# Designing a minibinder for a Flavobacterium DUF7793 protein

The target is a DUF7793 domain-containing protein from Flavobacterium, possibly just one domain of it.

Target sequence: MTELENEFIRFWIVDGILYSKFKREVNFDLDIIKKLIETRHAISNNVNQYWCYDVKEANEFPKECRDYADIHGQDFLFACALVINSHIQKFLFNTFLKLKKSKIPFQAFTDNEKAMEWLMEIKAKNES

The starting binder has 63 residues and three helices: KKKKKKKKKKKKKEAKIALEAIEYLFEKNGGDSNPWDIIAYEKEYEKFLKKKDKDVYEEILKQ

Modelled complex:
């Protein structure tokens, strides 16, 4: 299975990298974050992925959803590159992860091409 | 060597300010925070960084 979607997000796999794109602007609630994680696990089929996670269309992200994502959002991943618009968010997110190391390599980017390059570097290193 | 030392000092200052911003978040959230909380409070962080050190704030925007 190389692509899968639900009502708000599409996932696809190209050259061993998992991509996602929100189909529209999304205001999260627990149902949406649970369905996102379930759909990602389904296309992953219990195989760890290198995920390019573009969240530029994500809007409201309540605390209960943030806590759920922190606990449940890293299963079946080798690495995650988070793509965002804000340089402030990128700087602080990456600083936070240096202090409180994540389960997997996890880094924020404001440039989709740099996010993809970073994931490809990790994939190449892991598979060499 | 002079350029590398200046870059290292600038990075150390940025790291210190980033730690202060993260500690501010912890205090606002009662000490229970995760990296996703940074995404949710961008405007508060921007205001904090501008007030704390405008030069560091402006440098972050260039990165």
């Amino acid at each position: 299975m190389t692509e899968l979607e639900n009502e708000f997000i599409r996932f696809w796999i190209v050259d061993g990298i998992l991509y996602s794109k929100f189909k529209r602007e999304v205001n999260f609630d627990l149902d949406i974050i649970k369905k996102l994680i379930e759909t990602r696990h389904a296309i992953s089929n219990n195989v760890n992925q290198y995920w390019c996670y573009d969240v530029k269309e994500a809007n409201e992200f309540p605390k209960e959803c943030r806590d759920y994502a922190d606990i449940h959002g890293q299963d079946f991943l080798f690495a995650c590159a988070l793509v965002i618009n804000s340089h402030i968010q990128k700087f602080l997110f990456n600083t936070f992860l240096k202090l409180k190391k994540s389960k997997i390599p996890f880094q924020a980017f404001t440039d989709n091409e740099k996010a993809m390059e970073w994931l490809m570097e990790i994939k190449a290193k892991n598979e060499s | 060597k002079k350029k590398k030392k200046k870059k290292k000092k600038k990075k150390k200052k940025e790291a210190k300010i980033a730690l202060e911003a993260i500690e501010y978040l912890f205090e606002k959230n009662g000490g229970d925070s995760n990296p996703w909380d940074i995404i949710a409070y961008e405007k508060e962080y921007e205001k904090f960084l501008k007030k704390k050190d405008k030069d560091v704030y402006e440098e972050i925007l260039k990165q």

The site is largely helical. One stretch of the target presents hydrophobic I88, F91, L92, F93, F96 and L99, while another presents charged K63, R66, D67 and D70. All structures and outcomes here are computed, and none has experimental support. Each variant makes changes to the working design, the best binder so far, and is compared with it.

## I39Q and L49F

Problem: How do I39Q and L49F affect recognition of the target?

Solution: Predicted recognition suffers. In binder helix 2, Q39 keeps the backbone hydrogen bond to target Q89 but loses isoleucine's packing against target Q89 and F93. F49 adds contacts with target F91 and L92, evidently without compensating. A polar amide may suit position 39 poorly. The starting design stays.

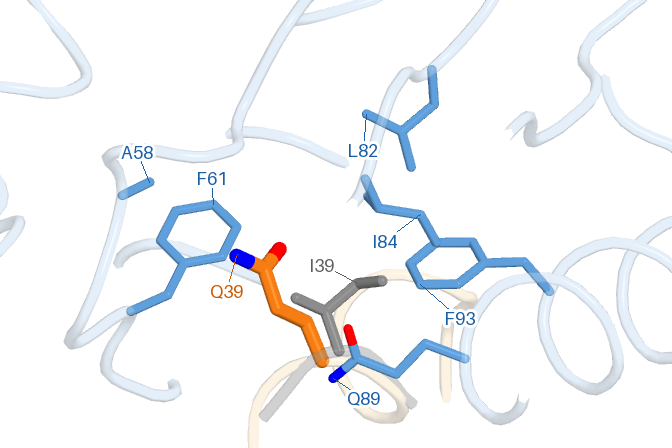
I39Q near target L82, Q89 and F93, with the old side chain gray, the new one orange and target residues blue. Here and below, any dashes link polar atoms that lie close in one sampled model; the text goes by what most predictions agree on, which may be fewer bonds.

## E14Y and Q63L

Problem: How would E14Y and Q63L change the interaction?

Solution: They are predicted to weaken it, and are dropped. Y14, in helix 1, touches target F91 as glutamate did, and the binder's last residue keeps its backbone hydrogen bond to target K90. The contacts do not explain the decline.

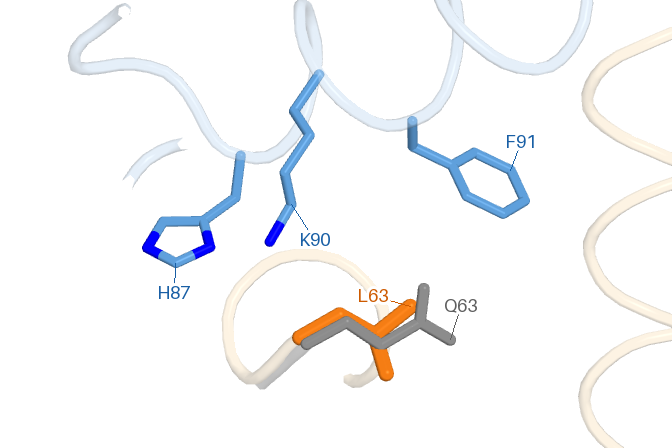
Q63L beside target H87, K90 and F91.

## S33N, I38G and E46Y

Problem: Are S33N, I38G and E46Y likely to hurt the interaction?

Solution: No, it is predicted to stay about the same. Glycine gives up most of I38's packing against target L92, F93 and F96. Meanwhile, loop residue N33 gains a hydrogen bond to the target's L99 backbone, and Y46 reaches target I88. Gains may offset losses, and the working design stays.

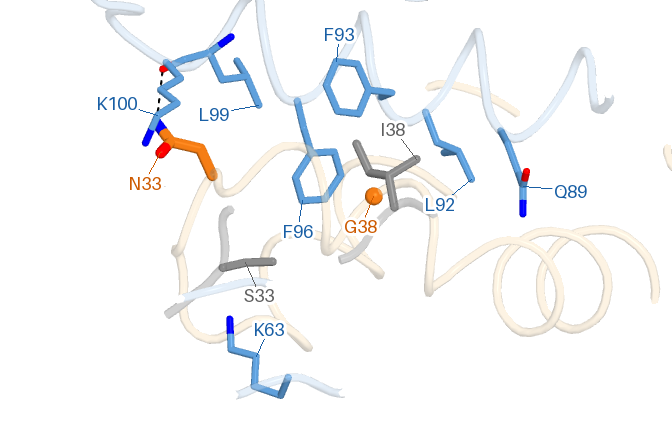
I38G and S33N near target L92, F93, F96, L99 and K100.

## E14M, P35K and L61A

Problem: Would E14M, P35K and L61A make the binder better?

Solution: Probably, yes: the prediction improves, and this becomes the working design. At the start of helix 2, K35 preserves proline's contacts with target F93, F96 and L97 and reaches F106. It also forms a salt bridge with target D70 and a hydrogen bond to Q74. Lysine's greasy stem and charged tip plausibly suit this boundary between nonpolar and polar surfaces. M14 still meets target F91, while A61 largely withdraws from target I88. No change can be credited alone.

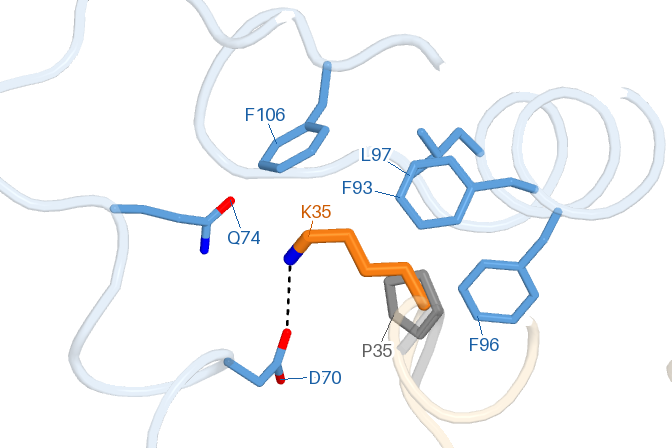
P35K among target D70, Q74, F93, F96, L97 and F106.

## K11Y and A15V

Problem: What do K11Y and A15V do to recognition?

Solution: Predicted recognition improves, and both carry forward. In helix 1, K11 had no lasting contact, whereas Y11 lies against target F91 and hydrogen-bonds to target K98, as a ring bearing a hydroxyl can. V15, like alanine, only grazes target F91 and T95, so tyrosine seems the likelier contributor.

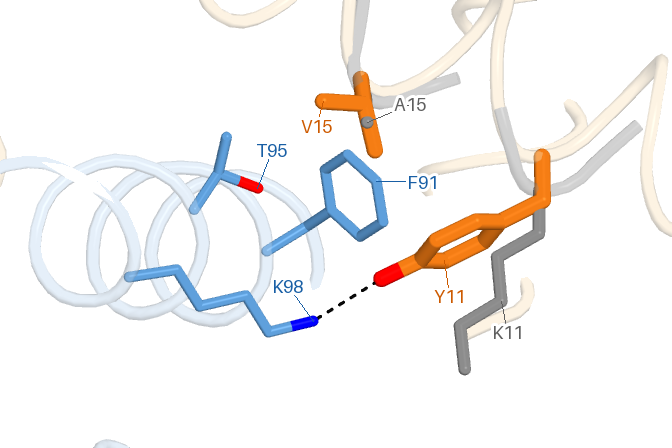
K11Y and A15V beside target F91, T95 and K98.

## N34R and W36V

Problem: How would N34R and W36V change the interaction?

Solution: They are predicted to weaken it greatly, and are discarded. Binder W36 nestles among target Y53, F61, R66, A69, D70, L82 and F106; valine reaches only F61 and R66, probably leaving a hollow. In the loop, R34 replaces a hydrogen bond to target D67 with salt bridges to D67 and D70, but approaches the like-charged target R66. Binder K35 also loses its salt bridge.

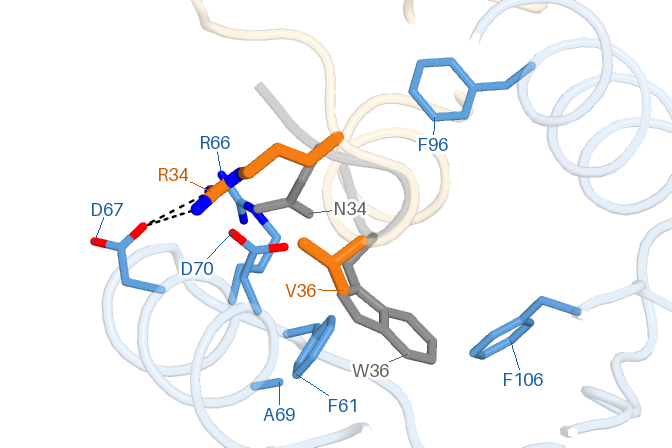
W36V and N34R near target F61, R66, D67, D70 and F106.

## I22V and I60G

Problem: Are I22V and I60G likely to hurt the interaction?

Solution: Yes, the prediction is far worse, with no reliable placement of the binder. In the working design, which stays, I22 touches target L92 and F96, and I60 touches target I88 and F91. Both changes remove hydrophobic bulk, and glycine may also loosen helix 3.

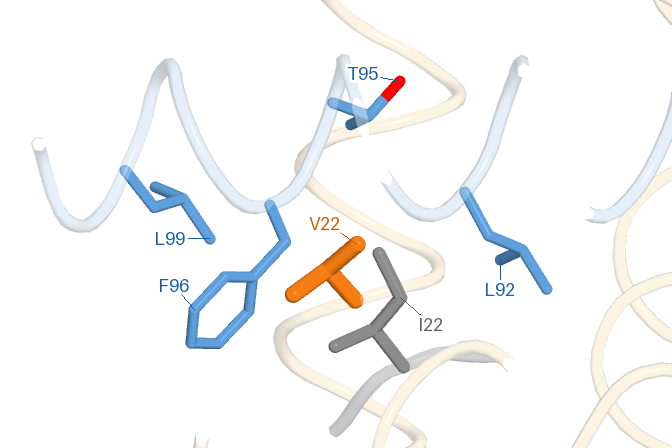
I22V near target L92, T95, F96 and L99.

## I39F and L49V

Problem: Would I39F and L49V make the binder better?

Solution: Probably not; the prediction is worse, and neither is kept. F39 retains packing against target L82, Q89 and F93 and adds I84, but loses the backbone hydrogen bond to Q89. Valine forfeits L49's faint contact with target I88 and L92. Together with I39Q, this suggests that position 39 needs a particular shape as well as hydrophobicity.

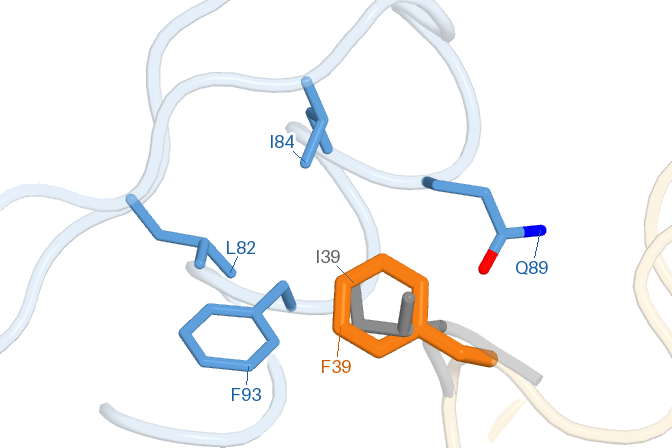
I39F among target L82, I84, Q89 and F93.

## K9E, L19I and Y24W

Problem: How do K9E, L19I and Y24W affect recognition?

Solution: Predicted recognition looks essentially the same, so the working design stays. Binder positions 9 and 24 make no persistent target contact before or after. I19 loses target T95 but holds L99, as might be expected of a similar hydrophobic side chain.

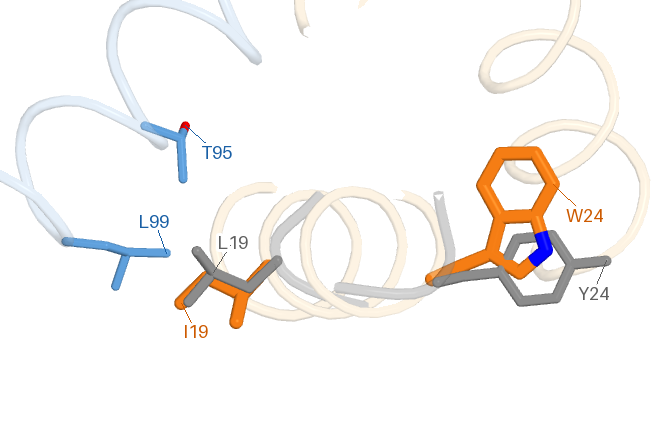
L19I and Y24W, shown with target T95 and L99.

## K35W and I60L

Problem: How would K35W and I60L change the interaction?

Solution: They are predicted to weaken it sharply, and are dropped. W35 still meets target F93, F96 and F106, but loses L97 and cannot form lysine's salt bridge with target D70. L60 keeps target F91 but loses I88. Either the missing charge or the altered packing could be responsible.

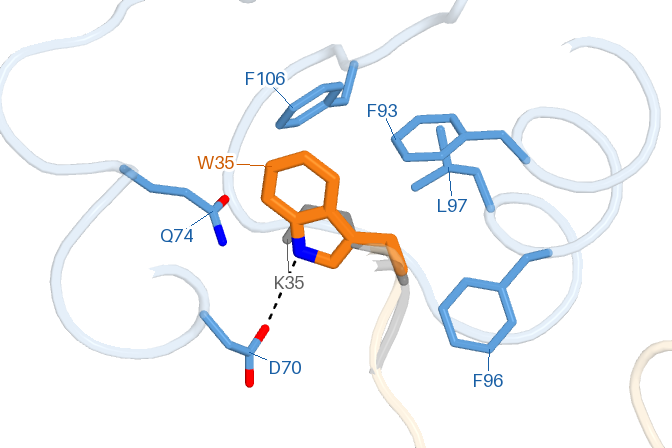
K35W among target D70, F93, F96, L97 and F106.

## I39Y and A61I

Problem: Are I39Y and A61I likely to hurt the interaction?

Solution: Yes, the predicted damage is large, and neither is kept. Y39 reaches target V55, F61 and I84, but loses L82 and the backbone hydrogen bond to Q89. Binder W36 loses target Y53, hinting that the larger ring disturbs its neighbour's fit. Binder I61 sits more firmly against target I88 than alanine did, so added contacts do not guarantee improvement.

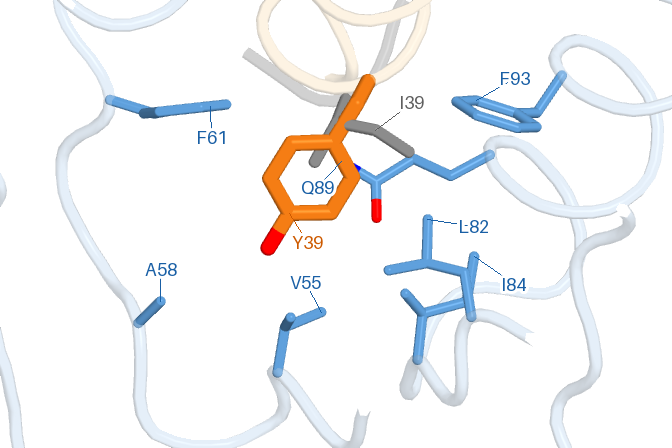
I39Y near target V55, F61, L82, I84, Q89 and F93.

## Y11F, E46P and Y57M

Problem: Would Y11F, E46P and Y57M make the binder better?

Solution: Probably not; the prediction is much worse, and all are discarded. F11 keeps target F91 but lacks the hydroxyl that bonded to target K98. P46 loses glutamate's contact with target I88, and M57 only brushes I88 where tyrosine rested against it. Proline may also distort helix 2, so the hydroxyl's own contribution remains uncertain.

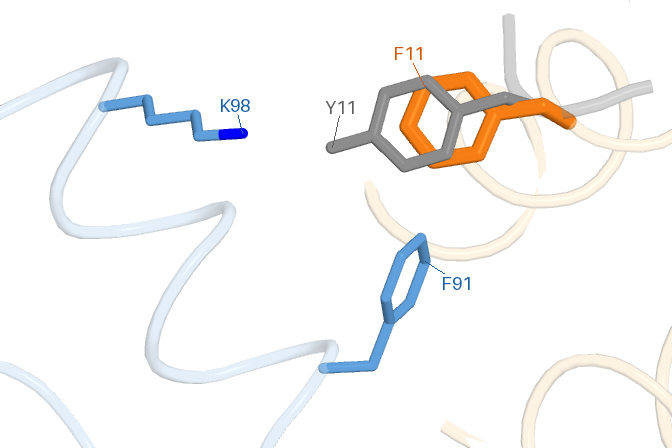
Y11F beside target F91 and K98.

## L19Y and I38D

Problem: What do L19Y and I38D do to recognition?

Solution: Predicted recognition suffers badly, with no convincing bound arrangement, and the working design stays. Binder I38 faces target L92, F93 and F96. Glycine was tolerated there alongside other changes, so burying aspartate's charge may cost more than losing bulk. Tyrosine could also crowd binder L19's place against target T95 and L99.

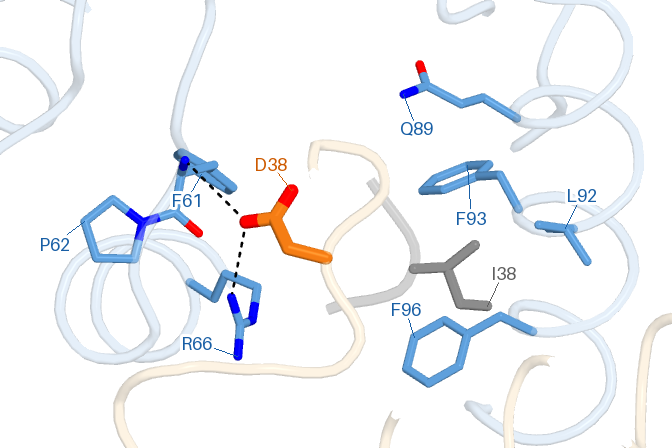
I38D near target L92, F93 and F96.

## K2L and S33L

Problem: How would K2L and S33L change the interaction?

Solution: They are predicted to strengthen it, and both join the working design. Binder S33 only grazed target K63, whereas L33 settles against target F96, although binder F26 loses that ring and binder D32 loses its backbone hydrogen bond to target K63. Position 2 stays out of contact, so the leucine at 33, pairing with a nonpolar ring, is the more plausible cause.

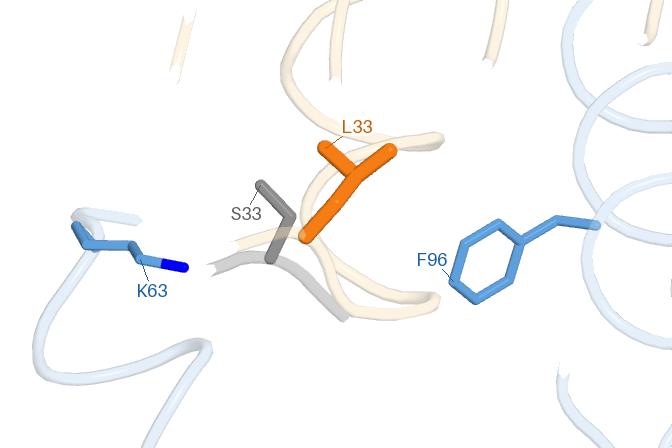
S33L near target K63 and F96.

## K1H and L19I

Problem: Are K1H and L19I likely to hurt the interaction?

Solution: No, it is predicted to remain much the same, and neither is adopted. Binder position 1 has no stable contact either way. I19 again keeps target L99 and loses T95, supporting the idea that leucine and isoleucine are interchangeable here.

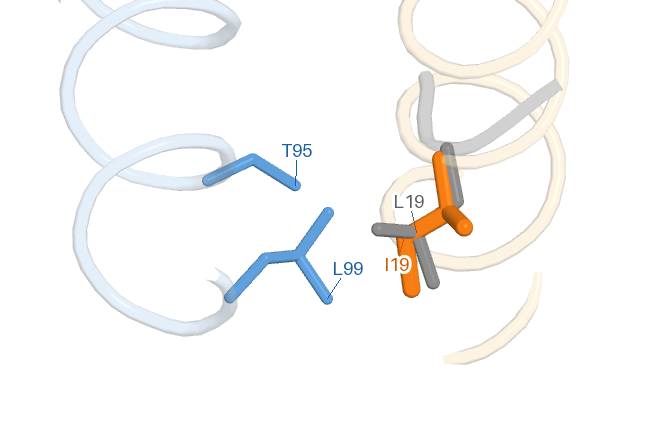
L19I beside target T95 and L99.

## A18M and A61V

Problem: Would A18M and A61V make the binder better?

Solution: Probably not; the prediction is far worse, and both are dropped. M18 meets target F91, L92 and T95 as alanine did, and V61 still meets target I88. Elsewhere, binder I38 loses target F93, binder I39 loses target L82, and binder Y45 loses target I88. Extra bulk at close-fitting positions may push the helices out of place.

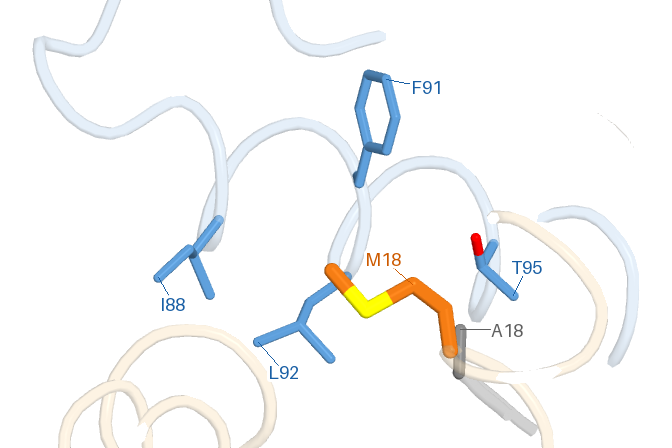
A18M near target I88, F91, L92 and T95.

## What the target wants from a binder

The best design carries K2L, K11Y, E14M, A15V, S33L, P35K and L61A. Its modelled interface is confident and far better than the starting one.

Final sequence: KLKKKKKKKKYKKMVKIALEAIEYLFEKNGGDLNKWDIIAYEKEYEKFLKKKDKDVYEEIAKQ

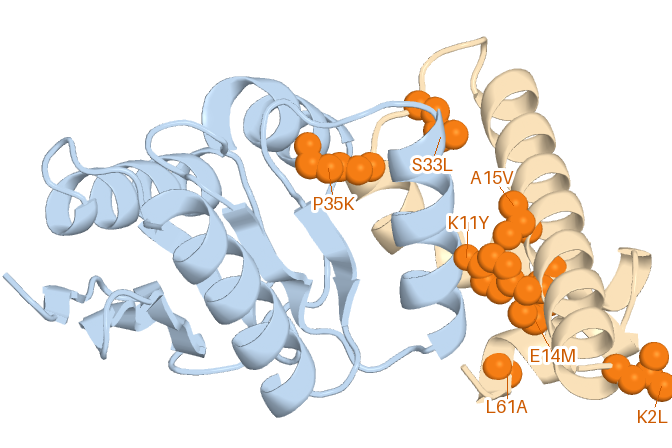
The final complex, with the target pale blue, the binder pale orange and side chains that differ from the start as orange spheres.

Because changes came in groups, preferences at single positions are inferences. In binder helix 2, the predictions favor a large aromatic W36 in the pocket lined by target Y53, F61, L82 and F106, and a long, positive K35 reaching target D70. They favor isoleucine at 39 over glutamine or an aromatic ring, and an uncharged residue at 38. Binder D37 pairs with target K63 and R66, and binder E42 bonds to target S86 and Q89, though neither position was varied.

Along the target's hydrophobic stretch, the predictions favor binder Y11 for its ring and hydroxyl, nonpolar M14, leucine or isoleucine at 19, and I22 and L33 against target F96. Binder Y57 and I60 cover target I88, while alanine appears to suit positions 18 and 61.

They argue against shrinking binder W36, I22 or I60, enlarging A18 or A61, placing a negative charge at 38, or putting proline in the middle of helix 2.